# Designing a minibinder for an aromatic patch ringed by lysines on an ML-domain protein

The target is an MD-2-related lipid-recognition domain-containing protein from the nematode *Bursaphelenchus*; the chain used may be one domain of it. The site poses a mixed chemical problem. Its middle is greasy, built from phenylalanine, proline, valine and tryptophan side chains that want nonpolar or aromatic partners. Around it stand several lysines, which favor acids, and among them a lone glutamate, which favors the opposite. A binder has to cover the grease and put each charge in the right place.

Every structure and every outcome below was computed, not measured, so whether any of these designs truly binds is unknown.

Target sequence: MKLFLLCFLATVSAFPQNVIDDVHVLEDCAFPNNTDTKFHTYNCDDNVQIQVIDAVVLNRDTQQEIYPVDVKVPLLIKLRSKNNGDPITSNKVDVELAEFSKSWVTRKCQWNSVPTFGLLKNIDGCEFAKNCPLQSGDLDLLLPLDLSKYSKILKFLTGNKAYQLKIVMKDDKNENRPISCVMAQLKFSS

Starting binder, 64 residues: MEDVEEIARAFEGLDEDMLERFLVFFQRELREAEEQGASEERIAQLRRIVRRLEELLAEKRRAQ

A model of the two together, with the target as the first chain:
Amino acid sequence: MKLFLLCFLATVSAFPQNVIDDVHVLEDCAFPNNTDTKFHTYNCDDNVQIQVIDAVVLNRDTQQEIYPVDVKVPLLIKLRSKNNGDPITSNKVDVELAEFSKSWVTRKCQWNSVPTFGLLKNIDGCEFAKNCPLQSGDLDLLLPLDLSKYSKILKFLTGNKAYQLKIVMKDDKNENRPISCVMAQLKFSS
Amino acid sequence: MEDVEEIARAFEGLDEDMLERFLVFFQRELREAEEQGASEERIAQLRRIVRRLEELLAEKRRAQ
């Protein structure tokens, strides 16, 4: 007969009695790319004319860097970038959200899609970020992000997972040619 | 008023494809919560959300 040890007593709990048969904590997904402590970004397409050099998440009101990301504050993502082509007069933005979590089927950690009500497609980049025209050369992309519209859904998102935004900018005056692809990986405060 | 009721109301305007995407997402959240021993309140909230999505999908499928 194997005796399974009650783990809760080792945690100095305020509850002296524990009824535990066999507690096996399923392996949680580790935070990729040090996203437990820092905002991580990279370009997801090397063949587009706008490339991001670095990025920071700011509280929009205080202009101070904020991490983990608090969904209840007005946020500003600042992307220091370079436009290696001609100026872009108009653009549309698509944003996809994913979480780093186990697949139910494979039991492996992977990026799993998080639905956004279809609201993050074909966003007017000039009104969203007020960055138009996107001049050639050095370019700061200022993305004001207001997660308060989604705060009730975000209650079911946890601070123990990494999340990913895939941000694609398209030149809507040129057959929606992709002009930027940025992956932003982050942790929410809880 | 519970946050679950507000979220459930947000689903009522969605088409079948979006309802299916939300159902997959919340079924995964529910399974994870059950496996990790989340509170009974959180599990009950997730079950109500899943049930509501299933009801709305059934209604959409009956209409066409």
């Amino acid at each position: 007969m194997k005796l399974f040890l009650l783990c809760f007593l080792a945690t100095v709990s305020a509850f002296p009695q524990n009824v535990i048969d066999d507690v096996h904590v399923l392996e949680d997904c580790a935070f990729p790319n040090n996203t437990d402590t820092k905002f991580h970004t990279y370009n997801c397409d090397d063949n587009v004319q706008i490339q991001v050099i670095d990025a920071v998440v700011l509280n929009r009101d205080t202009q101070q860097e904020i991490y983990p990301v608090d969904v209840k504050v007005p946020l500003l993502i600042k992307l220091r970038s370079k436009n290696n082509g001609d100026p872009i007069t108009s653009n549309k933005v698509d944003v996809e959200l994913a979480e780093f979590s186990k697949s139910w089927v494979t039991r492996k950690c992977q990026w799993n899609s998080v639905p956004t009500f279809g609201l993050l497609k074909n966003i007017d980049g000039c009104e969203f970020a007020k960055n138009c025209p996107l001049q050639s050369g050095d370019l700061d992309l200022l993305l004001p992000l207001d997660l308060s519209k989604y705060s009730k859904i975000l209650k079911f998102l946890t601070g123990n997972k990494a999340y990913q935004l895939k941000i694609v900018m398209k030149d809507d005056k040129n057959e929606n040619r992709p002009i930027s692809c940025v992956m932003a990986q982050l942790k929410f405060s809880s | 008023m519970e946050d679950v009721e507000e979220i459930a109301r947000a689903f009522e305007g969605l088409d079948e494809d979006m309802l299916e995407r939300f159902l997959v997402f919340f079924q995964r959240e529910l399974r994870e919560a059950e496996e990790q021993g989340a509170s009974e309140e959180r599990i009950a909230q997730l079950r109500r959300i899943v049930r509501r999505l299933e009801e709305l999908l059934a209604e959409k499928r009956r209409a066409q």

The binder is a three-helix bundle. In the starting model, helix 2 supplied most of the interface: Phe25 lay on the target's Val114 and Pro115, Phe26 on Phe156, and Arg31 on Trp104, while Arg28 paired with Glu99. Helix 1 covered Phe117 and approached Lys152 and Lys155 with acids. Helix 3 added Leu46 and Ile49 against Phe156.

## Phe11 to Met, Phe22 to Ser, Glu29 to Lys

The first round changed helix 1 at Phe11 and helix 2 at Phe22 and Glu29. The triple mutant was predicted to bind better than the start and became the template. Met11 still covered the target's Phe117, whereas Ser22 kept Pro115 but gave up Phe117. Glu29 had paired with Lys161 while sitting close to Glu99, a like charge. Lys29 instead formed a salt bridge with Glu99 and a side-chain hydrogen bond to the backbone of Phe156. Swapping repulsion for attraction probably helped, though the three substitutions were not separated.

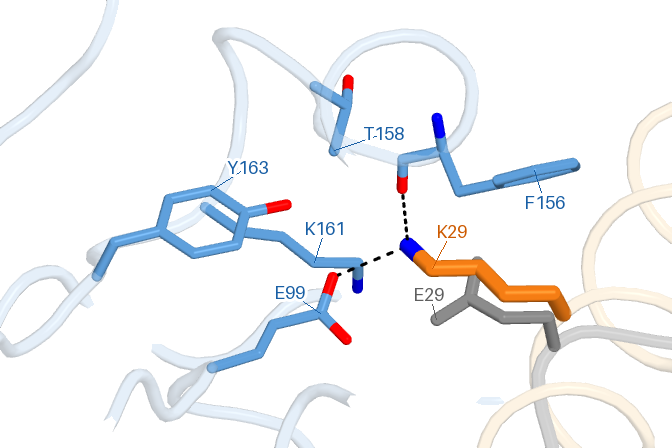
Glu29 to Lys, shown with the old side chain in gray, the new one in orange and the target's residues, including Glu99, Phe156 and Lys161, in blue. The close-ups each come from a single predicted structure, whose polar contacts are dashed; the discussion ignores those that don't recur across predictions.

## Asp3 to Ser, Glu35 to Leu

The next round altered Asp3, near the start of helix 1, and Glu35, toward the end of helix 2. Computed binding stayed about level, so the template was kept. Ser3 lost a light contact with the target's Lys155. Leu35 settled on Asp22 and Leu26, where Glu35 had only brushed His24, Val25 and Leu26. The extra nonpolar contact brought no net gain, perhaps because this spot lies at the edge of the site.

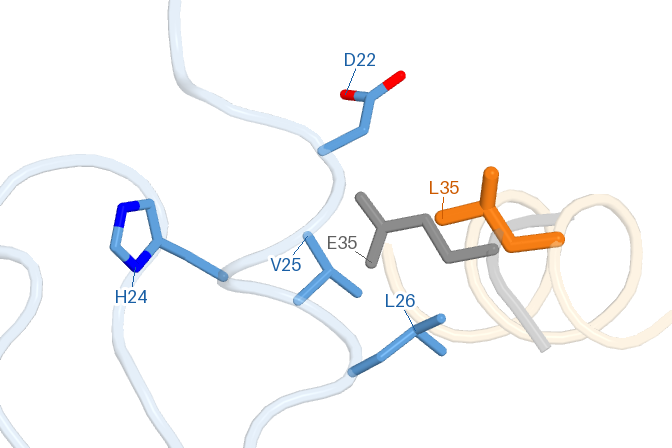
Glu35 to Leu, with the target's Asp22, His24, Val25 and Leu26.

## Phe25 to His, Arg31 to Ala

Both substitutions fell on the face of helix 2 that meets the target. The pair was predicted to bind far worse, and the template stood. Phe25 had covered Val114, Pro115 and Phe156, and Arg31 had lain against Trp104. With His25 and Ala31 the model no longer placed the binder reliably, so there are no new contacts to compare. A smaller, more polar ring at 25 and a lost long side chain at 31 are both plausible causes.

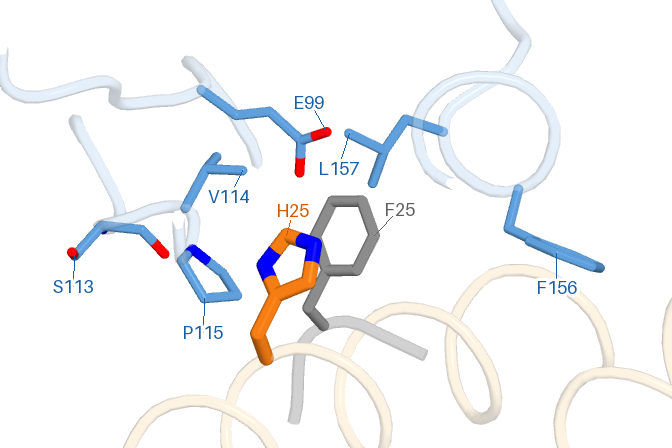
Phe25 to His, with target residues including Val114, Pro115 and Phe156.

## Arg28 to Gln, Arg31 to Lys

This round softened two neighboring arginines of helix 2. The double mutant came out about even with the template, which was retained. Arg28 had made a salt bridge with Glu99, a hydrogen bond to Ser101 and contact with Asn112. Gln28 turned to the backbone of Lys102 and Trp104 and touched the Trp104 side chain, while Lys31 kept Arg31's place against Trp104. The new hydrogen bonds may have offset the lost charge pair.

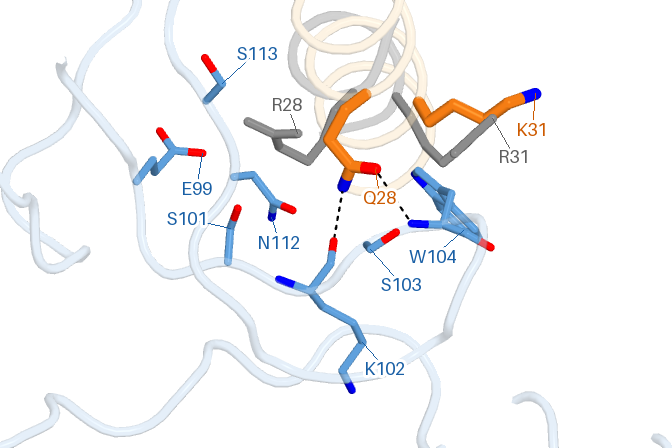
Arg28 to Gln and Arg31 to Lys, with target residues including Glu99, Ser101, Lys102 and Trp104.

## Glu35 to Ala, Leu53 to Ala

Position 35 came up again, now together with Leu53 in helix 3, which had no steady contact with the target. Predicted binding improved, and this pair was carried into the template. Ala35 rested on Leu26, a small contact in place of Glu35's loose ones; Ala53 touched nothing on the target, as before. The contacts do not account for the gain, nor do they show which substitution produced it.

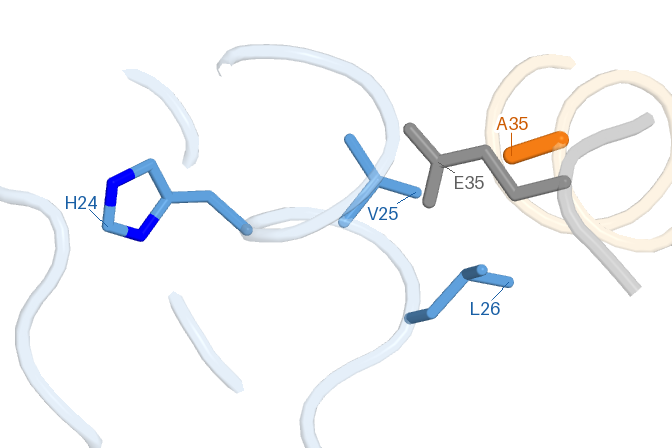
Glu35 to Ala, with the target's His24, Val25 and Leu26.

## Glu2 to Arg, Gln45 to Trp

Here the substitutions were at Glu2, at the start of helix 1, and Gln45, in helix 3. Computed binding hardly moved, and neither was adopted. Residue 2 had no steady target contact before or after. Gln45 had lightly touched Lys155, and Trp45 lost even that. A large aromatic ring offers little where no target surface is there to meet it.

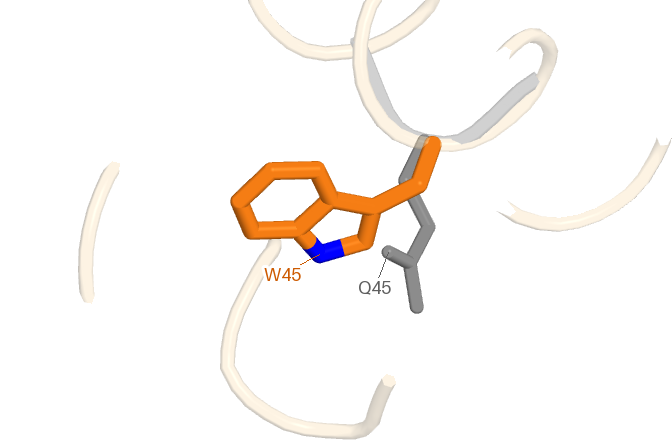
Gln45 to Trp, with the old binder laid onto the new pose; no target residue is close enough to be drawn.

## Phe25 to Tyr, Arg28 to Gln, Ile49 to Pro

Two helix 2 contacts and one helix 3 residue changed together. The trio was predicted to bind worse, leaving the template as it was. Tyr25 held all of Phe25's contacts with Val114, Pro115 and Phe156. Gln28 again exchanged the Glu99 salt bridge for hydrogen bonds to the backbone of Lys102 and Trp104. Pro49 lost a slight contact with Phe156, and proline within a helix tends to disrupt it, so it is a reasonable suspect, but the round cannot single it out.

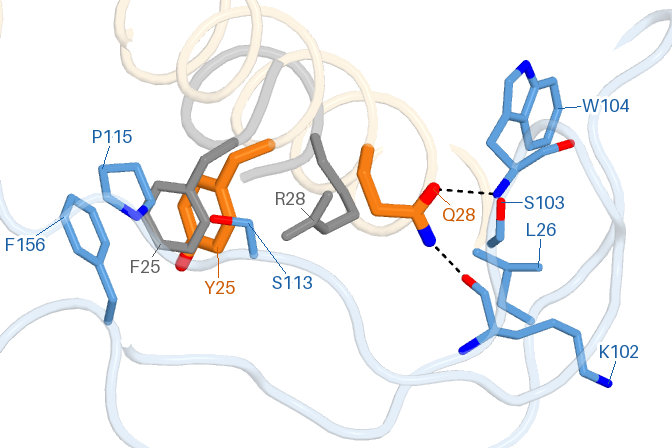
Phe25 to Tyr and Arg28 to Gln, with target residues including Lys102, Trp104, Pro115 and Phe156.

## Glu6 to Ala, Arg21 to Ser, Lys29 to Glu

This round shortened Glu6 in helix 1 and Arg21 in helix 2, and put glutamate back at 29. Computed binding dropped sharply, and all three were discarded. Ala6 exchanged a light contact with Lys152 for one with Ile153, and Ser21 kept only a slight touch on Ser113. Glu29 lost both the salt bridge with Glu99 and the hydrogen bond to the Phe156 backbone, and again sat near a like charge. That repulsion probably contributed to the fall.

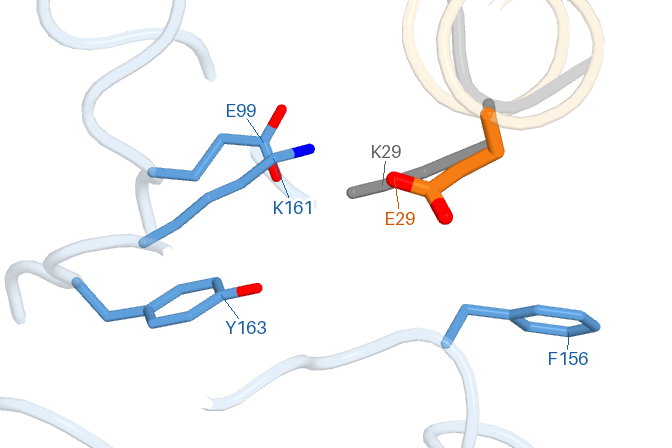
Lys29 to Glu, with the target's Glu99, Phe156, Lys161 and Tyr163.

## Phe25 to Thr, Glu32 to Lys, Gln45 to Lys

Two of these substitutions were in helix 2 and one in helix 3. The result was predicted to be a far weaker binder, so the template did not change. Before the change, Phe25 covered Val114, Pro115 and Phe156, and Glu32 paired with Lys161 despite lying near Glu99. Afterward the binder had no dependable placement. Thr25 offers much less nonpolar surface, and Lys32 would face Lys161 with the same charge; either could have hurt.

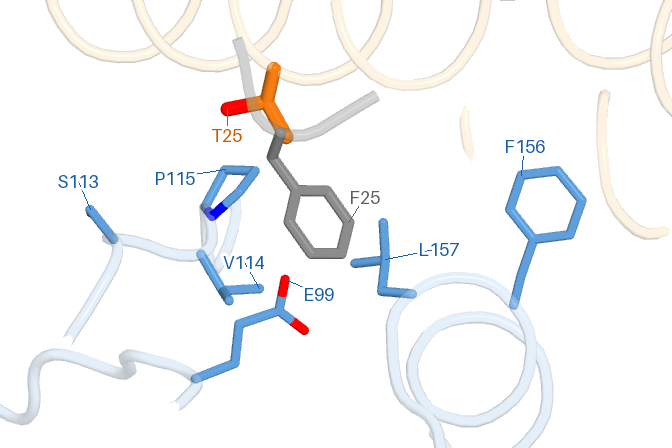
Phe25 to Thr, with target residues including Val114, Pro115 and Phe156.

## Leu14 to Gln, Gln45 to Asp

Leu14 sits in the loop between helices 1 and 2, against the target's Phe117; Gln45 lightly touched Lys155. With both replaced, computed binding rose, and the pair joined the template. Gln14 stayed on Phe117, while Asp45 had no steady contact. Little in the contacts explains the improvement, and the two effects remain entangled.

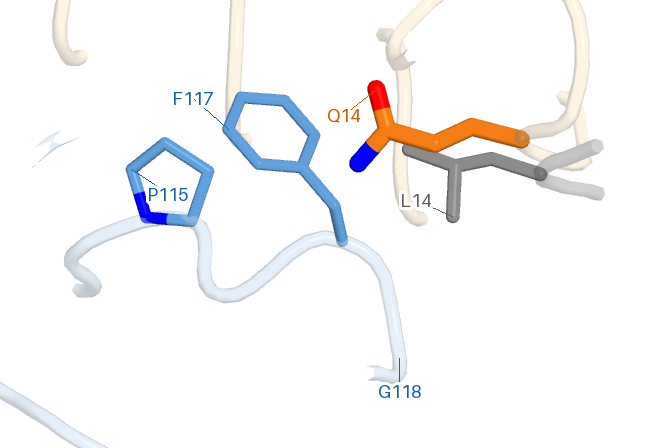
Leu14 to Gln, with the target's Pro115, Phe117 and Gly118.

## Ala10 to Arg, Ala35 to Leu

One substitution lay in helix 1 over Phe117, the other at the Leu26 edge. Predicted binding was essentially unchanged, and the template held. Arg10 kept Phe117 and reached Leu119 but left Lys152, as might be expected of two positive charges. Leu35 once more gained Asp22 and Leu26, again without a net benefit.

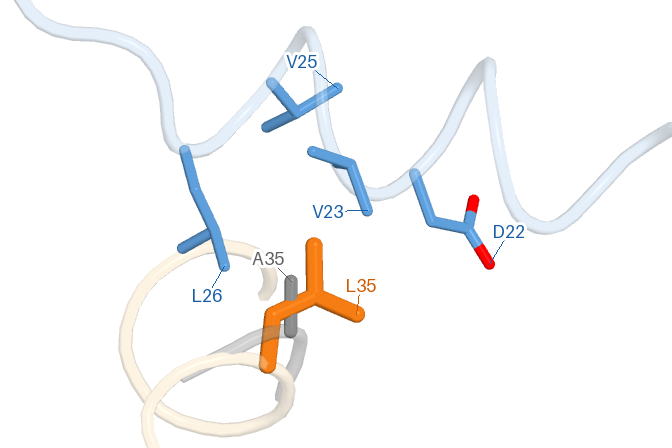
Ala35 to Leu, with the target's Asp22, Val23, Val25 and Leu26.

## Arg21 to Ile, Arg42 to Glu

Arg21, in helix 2, lay on Ser113; Arg42, in helix 3, on Phe156. The double mutant was predicted to bind better and became the template. Ile21 kept Ser113 and added Pro115, a sensible match of nonpolar surfaces. Glu42 let go of Phe156, and Phe26 lost Pro115, so the gain came despite some lost contact. How much each substitution contributed is unresolved.

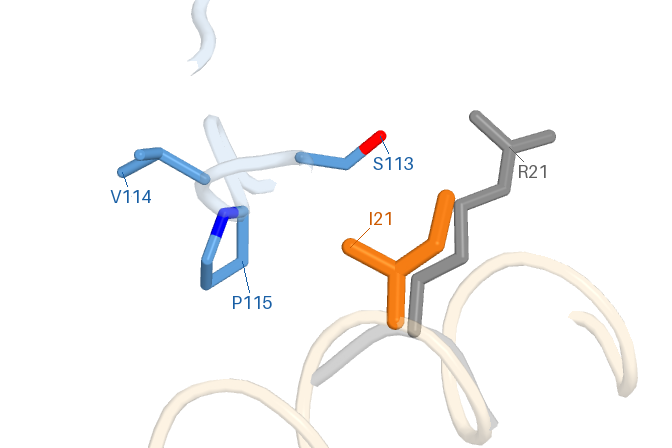
Arg21 to Ile, with the target's Ser113, Val114 and Pro115.

## Gln14 to Leu, Phe25 to Leu, Arg31 to Phe

This round restored leucine at 14 and replaced two helix 2 contact residues. Computed binding fell steeply, and the template was kept. The whole binder shifted: Leu14 moved to Tyr150 and Ile153, Leu25 touched only Leu157, and Phe31 found no steady partner. Leu25 has no aromatic ring and Phe31 no positive charge, but with the pose displaced, blame cannot be assigned.

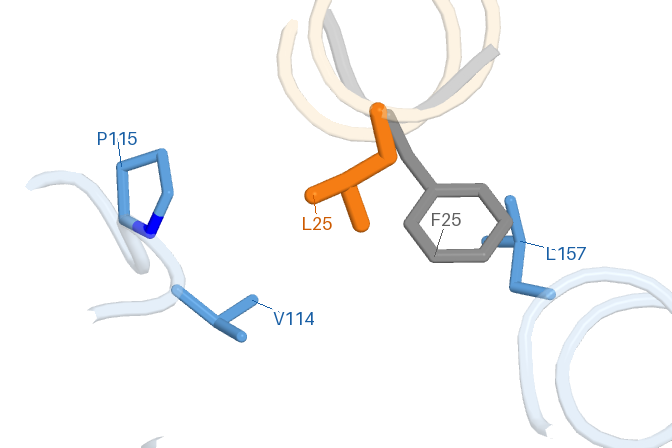
Phe25 to Leu, with the old binder laid onto the new pose and the target's Val114, Pro115 and Leu157.

## Arg51 to Glu, Leu57 to Ile

Both residues are in helix 3, away from the target. The pair scored no real change in predicted binding and was not carried forward. Neither position had a steady target contact before or after, which fits the flat result.

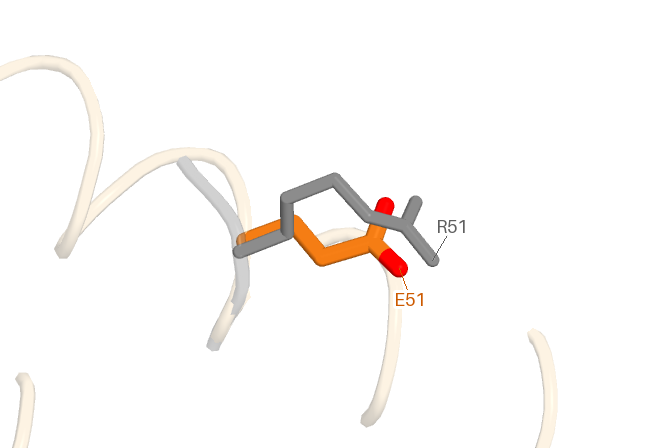
Arg51 to Glu; no target residue is close enough to be drawn.

## Arg28 to Leu, Lys29 to Gln

The last round removed both positive charges facing Glu99. The double mutant was predicted to bind worse, so the template survived. Leu28 lost the salt bridge with Glu99, the hydrogen bond to Ser101 and the contact with Asn112. Gln29 still lay on Phe156 but lost its own Glu99 salt bridge and the hydrogen bond to the Phe156 backbone. Leaving Glu99 without a charged partner is the likeliest reason.

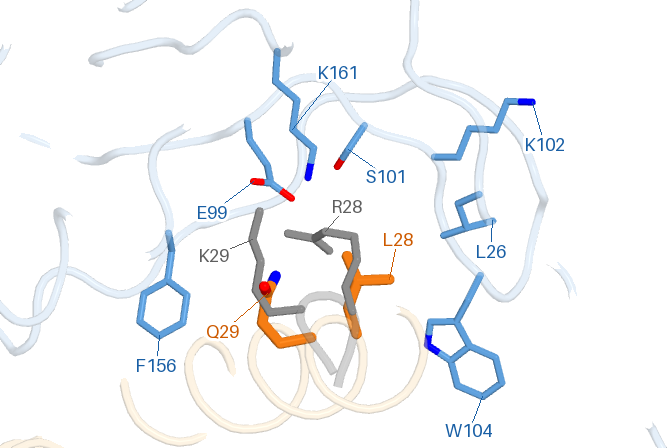
Arg28 to Leu and Lys29 to Gln, with target residues including Glu99, Ser101, Trp104 and Phe156.

## The final design

The best design was therefore the template set by Arg21 to Ile and Arg42 to Glu, which also carried the earlier accepted substitutions. It was predicted to bind far better than the start.

Final binder: MEDVEEIARAMEGQDEDMLEISLVFFQRKLREAEAQGASEEEIADLRRIVRRAEELLAEKRRAQ

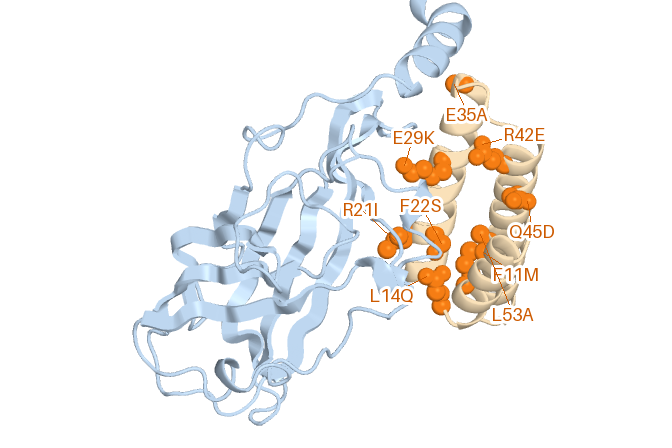
The whole final complex, with the target in pale blue, the binder in pale orange and the side chains that differ from the start as orange spheres.

## What this target wants from a binder

The predictions favor a helix 2 that does most of the work. Position 25 seems to need a phenylalanine over Val114, Pro115 and Phe156: His, Thr, Leu and Tyr all appeared in weaker designs, though always with other changes, and Tyr kept the contacts. Phe26 supports it against Phe156 and Phe117.

Glu99 calls for positive charge. Lys29 is the best-supported choice, since glutamate or glutamine there accompanied losses. Arg28 helps too, although Gln28 was tolerated alongside Lys31. Against Trp104, a long, positively charged side chain at 31 is favored; Ala and Phe appeared only in much weaker designs. Glu32 pairs with Lys161, and Asp3 and Glu6 suit the lysines beside helix 1, with less evidence behind them.

Around the center, modest side chains suffice: Ile21 on Pro115, Gln14 on Phe117, Ala35 on Leu26. Larger groups at the edge, such as Leu35, added contact without predicted benefit. The things to avoid are an acid at 29 beside Glu99, trimming the aromatic surface at 25, and expecting much from residues that never reach the target.